Engineer: A glutamate on a target strand meets several binder side chains at this site. The target is a histidine kinase/HSP90-like ATPase domain-containing protein from Actinoplanes, and the binder is a nanobody.

Target sequence: MSPLRMLAPPAHTRVLLTWELTSDTDLRVVRDGILRYLVSVSPGPEDPSAGPAVAEAICLVMTELAGNALRHGSPPVVVRLLSDEACYLLDVSDHDVDGVPRQPEPHPDFRAGGRGLRIALSMAEQVCWHVDGDAKHVWATFRRHDVVPPC

Starting nanobody: EVQLVESGGGVVQPGGSLRLSCAASGFTLKFWAMYWYRQAAGIERELIASIEPDGTTDYVKSVKGRFTISRDNSENTMYLQMNSLRAEDTGLYYCAKRRQGIPPDADPNDYELFYWGQGTLVTVSS

Computed backbone of the complex, before any changes:
């Protein structure tokens, strides 16, 4: 698997949601919170190009990144959803600053989300990482579907 | 489990000072916006001060310049320094933290969106 590119995220993003995860935390709670929020702010169901696809993509990438951080990283694991005028930004941090994150790749076998994760990653504009103080951040950007210019 | 424990309340004369503490457990204080509310008798809790993870603070007009919110991340504790106390500052003081997954601009008067301490009583009387 290829290492992710080391790059600081876009500046001037605003935090929308935060979760602090431990080994006891259920990723389902985070996914449901992201979905609930993005549904509440997206255009109505009459726009089929719409936020549900972006929301699903964010949740699939979140599950992969946060799951990896919980299994292999150093706590606390913090998940944030942020935005600016053009993009949503998903940020997953832990305290294993020495580990170099690799690109998320779905396993080829029957696991749920394998094909869905590939599609979700194709919807991300960037997936990168950086270190900020004592925390390692893996972050991904997704275009807000009715916003111009692109991320 | 999230717990918040306020302390430092007491009886003080007008013009006096008090320092309130909010000991936090079950979460890492530095990652979260934290809030002080106060509740006078017969009135709903009102937000009076906030501190963001980046250290940015905000205050309602009635306390600005007199109250200072701060925190010590190594002790997982938030503080409210109250100076130049007035009779109208009398009330029960609460620290608060938003529940996980609640946006920071959610209604500050929707109290179910927060974890609360038990409160600490401040009485300003001559």
């Amino acid at each position: 698997m290829s290492p992710l590119r080391m790059l600081a995220p876009p500046a001037h993003t605003r935090v929308l949601l935060t979760w602090e995860l431990t080994s006891d935390t259920d990723l389902r709670v985070v996914r449901d919170g992201i979905l609930r929020y993005l549904v509440s702010v997206s255009p109505g169901p009459e726009d089929p190009s719409a936020g549900p696809a972006v929301a699903e993509a964010i949740c699939l990438v979140m599950t992969e990144l946060a799951g990896n951080a919980l299994r292999h990283g150093s706590p606390p694991v913090v998940v944030r959803l942020l935005s600016d005028e053009a993009c949503y930004l998903l940020d997953v941090s832990d305290h294993d600053v020495d580990g170099v994150p690799r690109q998320p790749e779905p396993h080829p076998d029957f696991r749920a989300g394998g094909r869905g994760l590939r599609i979700a990653l194709s919807m991300a504009e960037q997936v990168c990482w950086h270190v900020d103080g004592d925390a390692k951040h893996v972050w991904a950007t997704f275009r807000r579907h009715d916003v111009v210019p692109p991320c | 489990e999230v717990q918040l424990v306020e302390s430092g309340g007491g009886v003080v004369q007008p013009g006096g000072s008090l320092r309130l503490s909010c000991a936090a457990s079950g979460f890492t204080l530095k990652f979260w916006a934290m809030y002080w509310y106060r509740q006078a008798a017969g009135i709903e809790r009102e937000l009076i001060a906030s501190i963001e993870p980046d250290g940015t603070t905000d205050y309602v007009k009635s306390v600005k310049g007199r109250f200072t919110i701060s925190r010590d991340n190594s002790e997982n504790t938030m503080y409210l320094q109250m100076n130049s106390l007035r009779a109208e500052d009398t009330g029960l003081y609460y620290c608060a933290k938003r529940r996980q997954g609640i946006p920071p601009d959610a209604d500050p008067n929707d109290y179910e969106l927060f974890y609360w301490g038990q409160g600490t009583l401040v009485t300003v009387s001559s």

Analyst: That glutamate is E20, numbering each chain sequentially, with no antibody scheme. The binder's CDR1 loop gathers around it, while CDR3 runs along target residues L16 to E20. All structures and binding effects here are computed predictions, not experimental measurements.

Engineer: What is your best estimate: does F27->L/T28->S in the binder's CDR1 strengthen, weaken or preserve binding?

Analyst: It weakens it greatly, by this prediction. In the parent, meaning the best design so far, T28 forms hydrogen bonds with target E20, one through the backbone, while F27 only grazes it. The variant has no reliable pose, and the effects of the two changes cannot be separated.

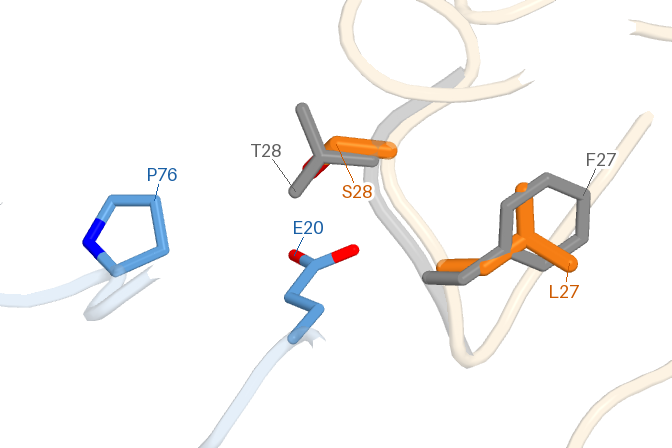
F27->L/T28->S is overlaid on the parent's pose near E20 and P76, with old side chains gray, new ones orange and target residues blue. Throughout, dashed lines are the polar contacts of just the one model drawn; the discussion ignores those that don't recur across predictions.

Engineer: Does I102->V in CDR3 favor binding or disfavor it?

Analyst: Neither, the prediction suggests, so the parent stays. I102 just brushes target L17, and the shorter valine makes no lasting contact. The missing carbon probably contributes little.

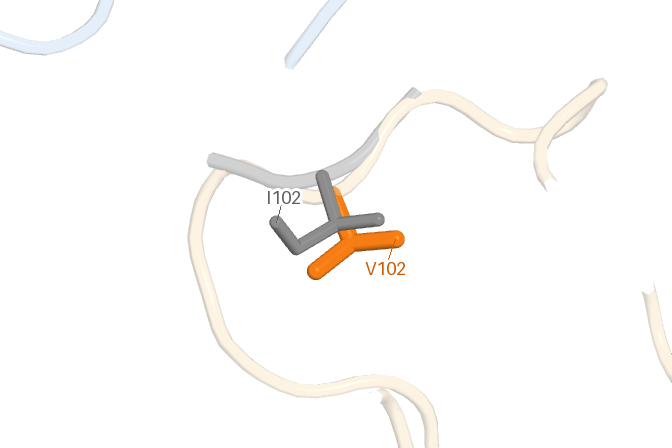
I102->V is shown with no target residue near enough to draw.

Engineer: In the model, does F31->M in CDR1 tighten or loosen the complex?

Analyst: It loosens the modelled complex. F31 rests against target E20, P76, V78 and H95, and makes a backbone hydrogen bond to R80. With methionine, the binder's placement is uncertain. A flexible chain may cover this patch less well than a flat ring, although both are hydrophobic.

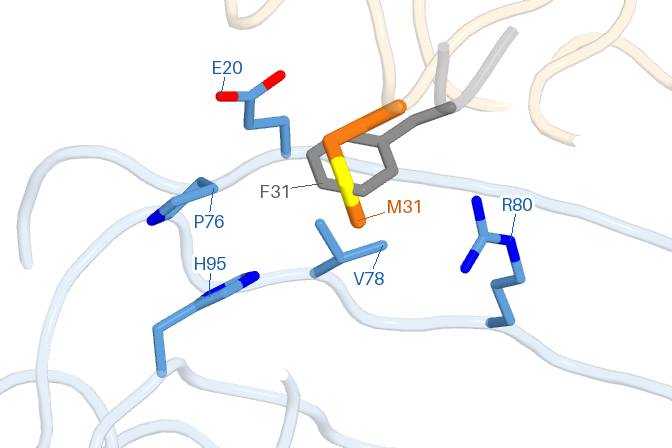
F31->M is shown with target E20, P76, V78, R80 and H95.

Engineer: True or false: relative to the parent, K30->R in CDR1 would favor binding.

Analyst: False; predicted binding is about the same, and lysine stays. A glancing contact with target D134 gives way to one with H95. Both side chains are long and positive, which may explain the tie.

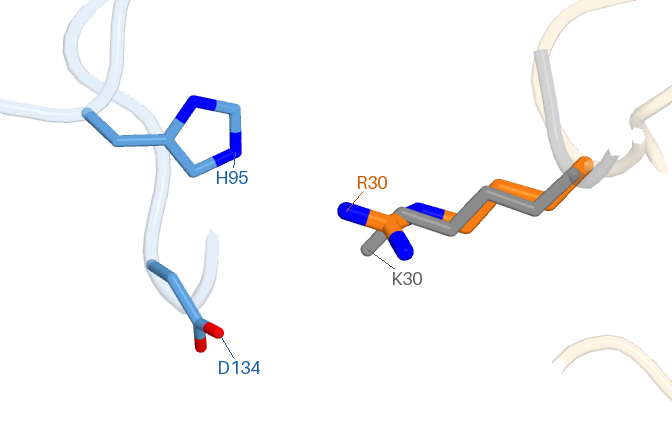
K30->R appears beside target H95 and D134.

Engineer: Would W32->S in CDR1 hurt the binder's grip?

Analyst: Yes, it is expected to weaken binding severely. W32 lies across target T18, W19 and E20 and hydrogen bonds to E20. The variant cannot be placed with confidence, plausibly because serine is far too small to cover that stretch of strand.

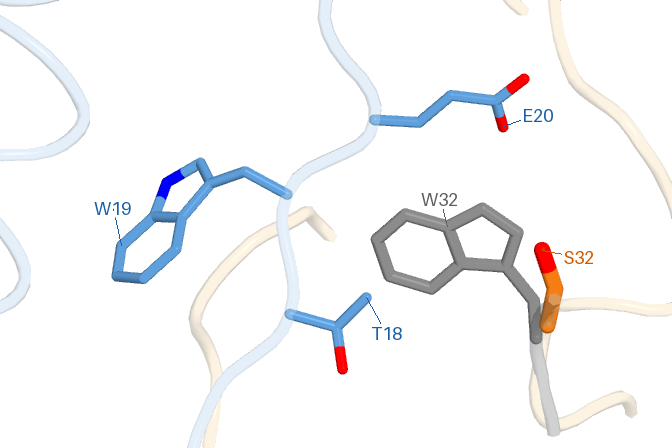
W32->S is overlaid on the parent's pose beside target T18, W19 and E20.

Engineer: In your view, is Q100->D in CDR3 a gain or a loss for binding?

Analyst: A predicted gain, and this variant becomes the parent. Both residues sit against target W19 and hydrogen bond to the backbone of E20. Elsewhere, binder F31 loses its contact with P76 and its bond to R80. A short, charged carboxylate might accept the backbone hydrogen bond better, but the contacts alone do not explain the gain.

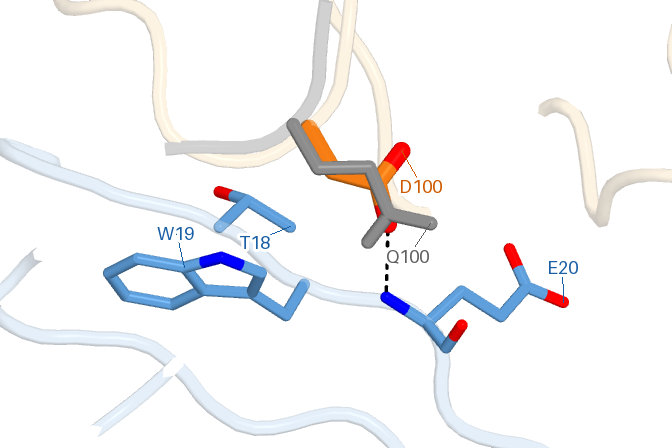
Q100->D is shown with target T18, W19 and E20.

Engineer: By your estimate, does P53->A/P104->N, in CDR2 and CDR3 respectively, strengthen, weaken or preserve binding?

Analyst: It strengthens predicted binding, and both changes carry forward. N104 keeps proline's packing against target L16 and adds a backbone-to-backbone hydrogen bond with it. Proline has no amide hydrogen to donate, so replacing it may let the loop pair further along the strand. Meanwhile A53 lightly touches target R80, where P53 has no stable contact, and binder F31 picks up target A135. Neither change can take sole credit.

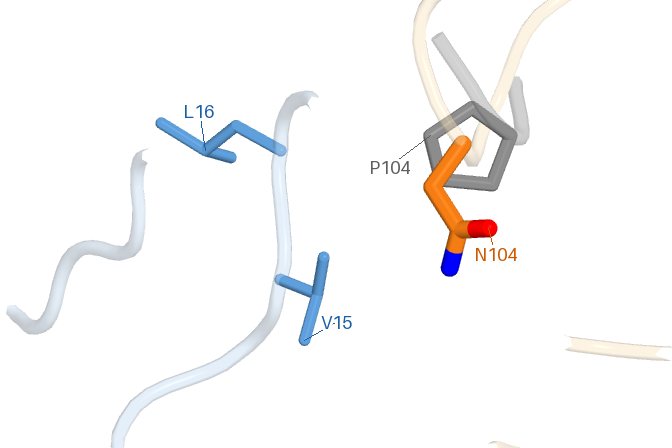
P104->N appears beside target V15 and L16.

Engineer: Does W32->N favor or disfavor binding in this new parent?

Analyst: It strongly disfavors it in the model, and no dependable pose emerges. Asparagine can form hydrogen bonds, as serine can, but neither offers the indole's broad surface against target T18, W19 and E20. Polarity alone seems insufficient.

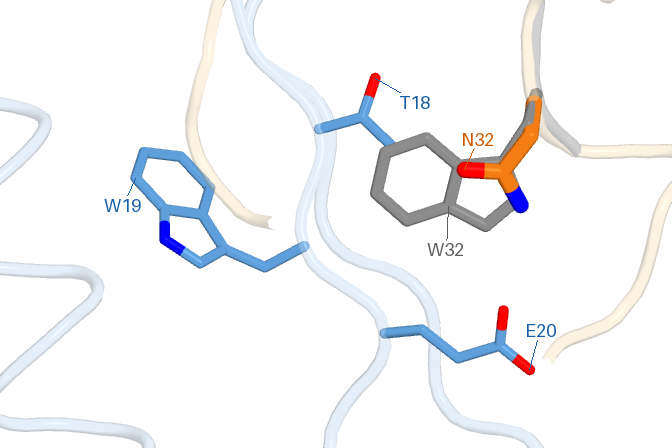
W32->N is superimposed on the parent's pose near target T18, W19 and E20.

Engineer: Does G101->A in CDR3 tighten or loosen the modelled complex?

Analyst: It loosens the modelled complex greatly. G101 shares a backbone-to-backbone hydrogen bond with target T18. Alanine has the same bonding groups, yet the variant finds no convincing placement. Perhaps even a methyl group crowds the strand, or the loop needs backbone angles that only glycine adopts easily.

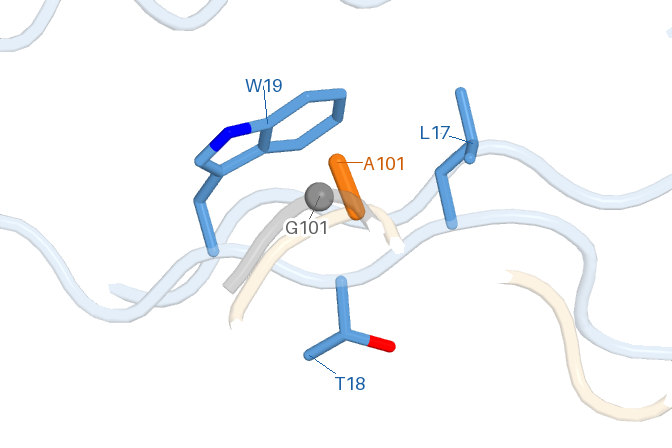
G101->A is overlaid on the parent's pose with target L17, T18 and W19.

Engineer: True or false: P103->N in CDR3 would improve on the parent's binding.

Analyst: False; computed binding is far worse. P103 nestles against target L17 on the strand and Y37 on a helix, whereas the variant's pose is unresolved. The nonpolar ring probably suits those neighbors and stiffens the loop. The same substitution is part of a favorable pair at position 104, so adjacent prolines need judging separately.

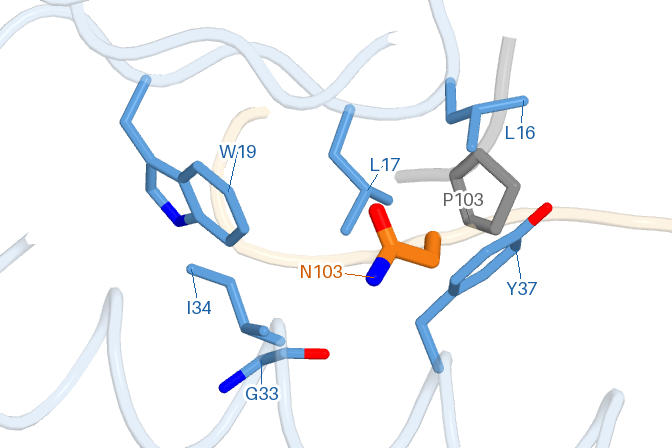
P103->N is placed on the parent's pose among target L16, L17, W19, G33, I34 and Y37.

Engineer: Would G101->Y hurt the binder's hold on the target?

Analyst: Yes, predicted binding falls sharply. No trustworthy pose remains to show the backbone bond with target T18. Since both alanine and tyrosine fare so poorly, the difficulty may be having a side chain at all.

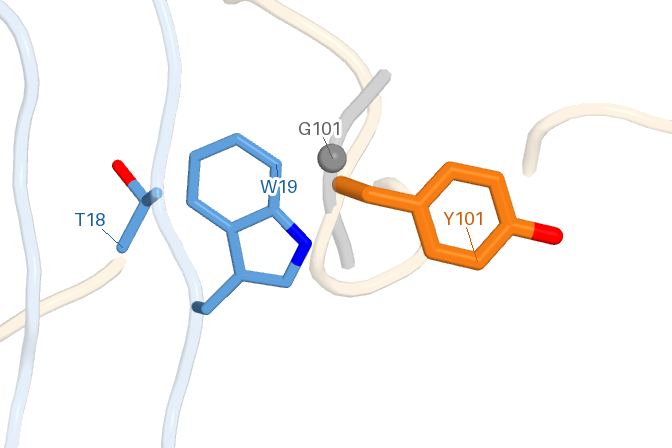
G101->Y is overlaid on the parent's pose beside target T18 and W19.

Engineer: Is the binder variant K30->R/I102->L a gain or a loss?

Analyst: A loss, as modelled. In this parent K30 forms a salt bridge with target D134. Arginine keeps it and adds a hydrogen bond to H95, while leucine, like isoleucine, only skims target L16 and L17. These contacts do not account for the loss. K30->R alone is neutral in the starting design, which casts suspicion on leucine, but the parent differs here.

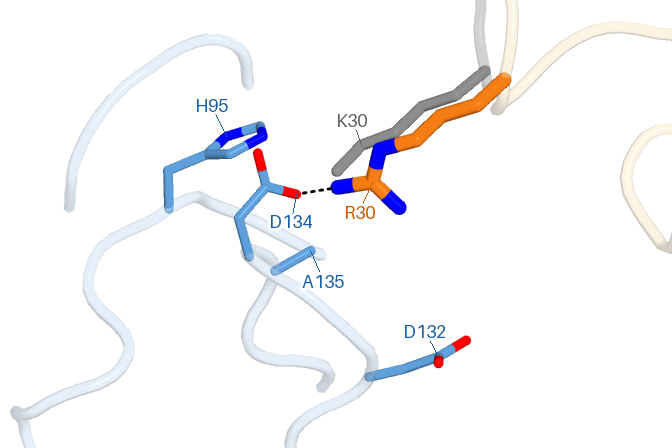
K30->R is shown with target H95, D132, D134 and A135.

Engineer: What is your estimate for F31->T/I102->L: stronger, weaker or preserved binding?

Analyst: Much weaker, by this prediction. The parent's F31 contacts target V78, H95 and A135. Threonine keeps only V78 of these, though it makes a backbone hydrogen bond to R80. Position 102 stays marginal, binder N104 gains target V15, and binder P103 loses L17. Losing the ring's coverage is a plausible cause, consistent with methionine, but I102->L may contribute.

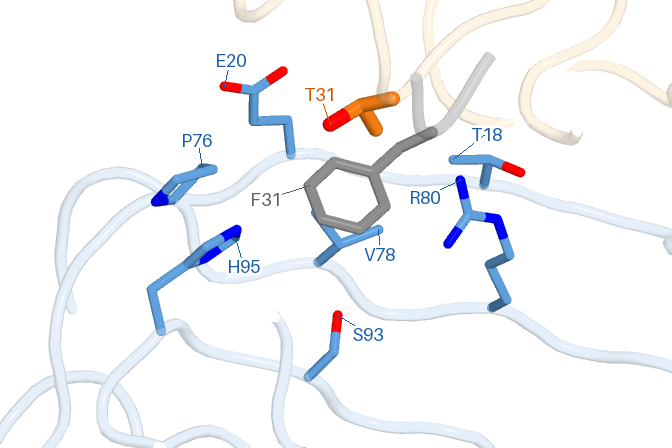
F31->T appears among target T18, E20, P76, V78, R80, S93 and H95.

Engineer: Does F31->R/G101->N favor binding or disfavor it?

Analyst: It heavily disfavors predicted binding, leaving no credible pose. Arginine replaces the ring that lies on target V78, H95 and A135, and may bring positive charge near R80. Asparagine adds a side chain where glycine pairs with target T18. Either change could be responsible, or both.

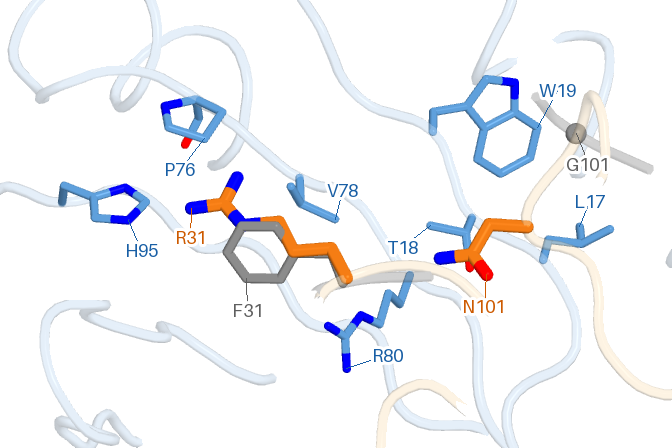
F31->R/G101->N is overlaid on the parent's pose with target L17, T18, W19, P76, V78, R80 and H95.

Engineer: In the model, does R98->L in CDR3 tighten or loosen the complex?

Analyst: It tightens the modelled complex, and the change is kept. Neither residue holds a contact with the target, so the effect looks indirect. Binder F31 regains its backbone bond to target R80 and leaves A135, while binder N104 adds packing against V15. Leucine may help the loops settle differently, but that is inference.

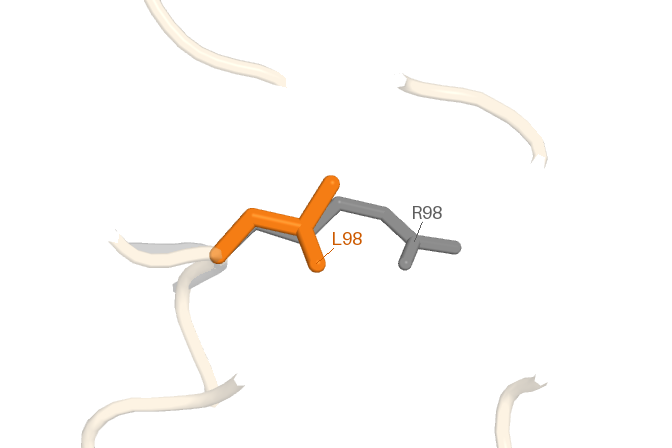
R98->L is shown with no target residue within drawing range.

Engineer: Which design ranks best overall?

Analyst: The one carrying P53->A/R98->L/Q100->D/P104->N. Its predicted binding is far better than the starting design's, and its interface is modelled with confidence.

Its sequence: EVQLVESGGGVVQPGGSLRLSCAASGFTLKFWAMYWYRQAAGIERELIASIEADGTTDYVKSVKGRFTISRDNSENTMYLQMNSLRAEDTGLYYCAKLRDGIPNDADPNDYELFYWGQGTLVTVSS

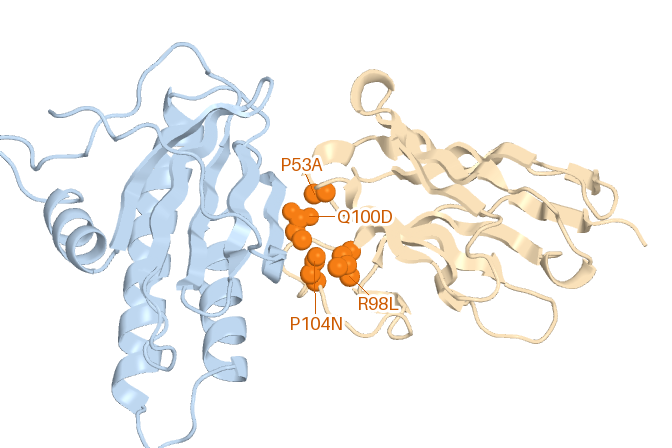
The whole final complex shows the target in pale blue and the binder in pale orange, with side chains that differ from the start as orange spheres.

Engineer: What does this target want from a binder?

Analyst: In CDR1, the predictions favor two aromatics: W32 across target T18 to E20, and F31 against P76, V78, R80 and H95. Beside them, binder T28 hydrogen bonds to E20 and K30 pairs its positive charge with D134.

In CDR3, they favor backbone pairing with the target strand, through G101 to T18 and N104 to L16, although N104 is only assessed together with A53. They also prefer aspartate to glutamine at 100, beside target W19, a proline at 103 against L17 and Y37, and leucine to arginine at 98, away from direct contact.

They argue against replacing either aromatic with a smaller or more flexible residue, giving position 101 a side chain, putting a polar residue such as asparagine at 103, or combining F27->L with T28->S. The changes at 30 and 102 bring no predicted benefit, even when a hydrogen bond is added.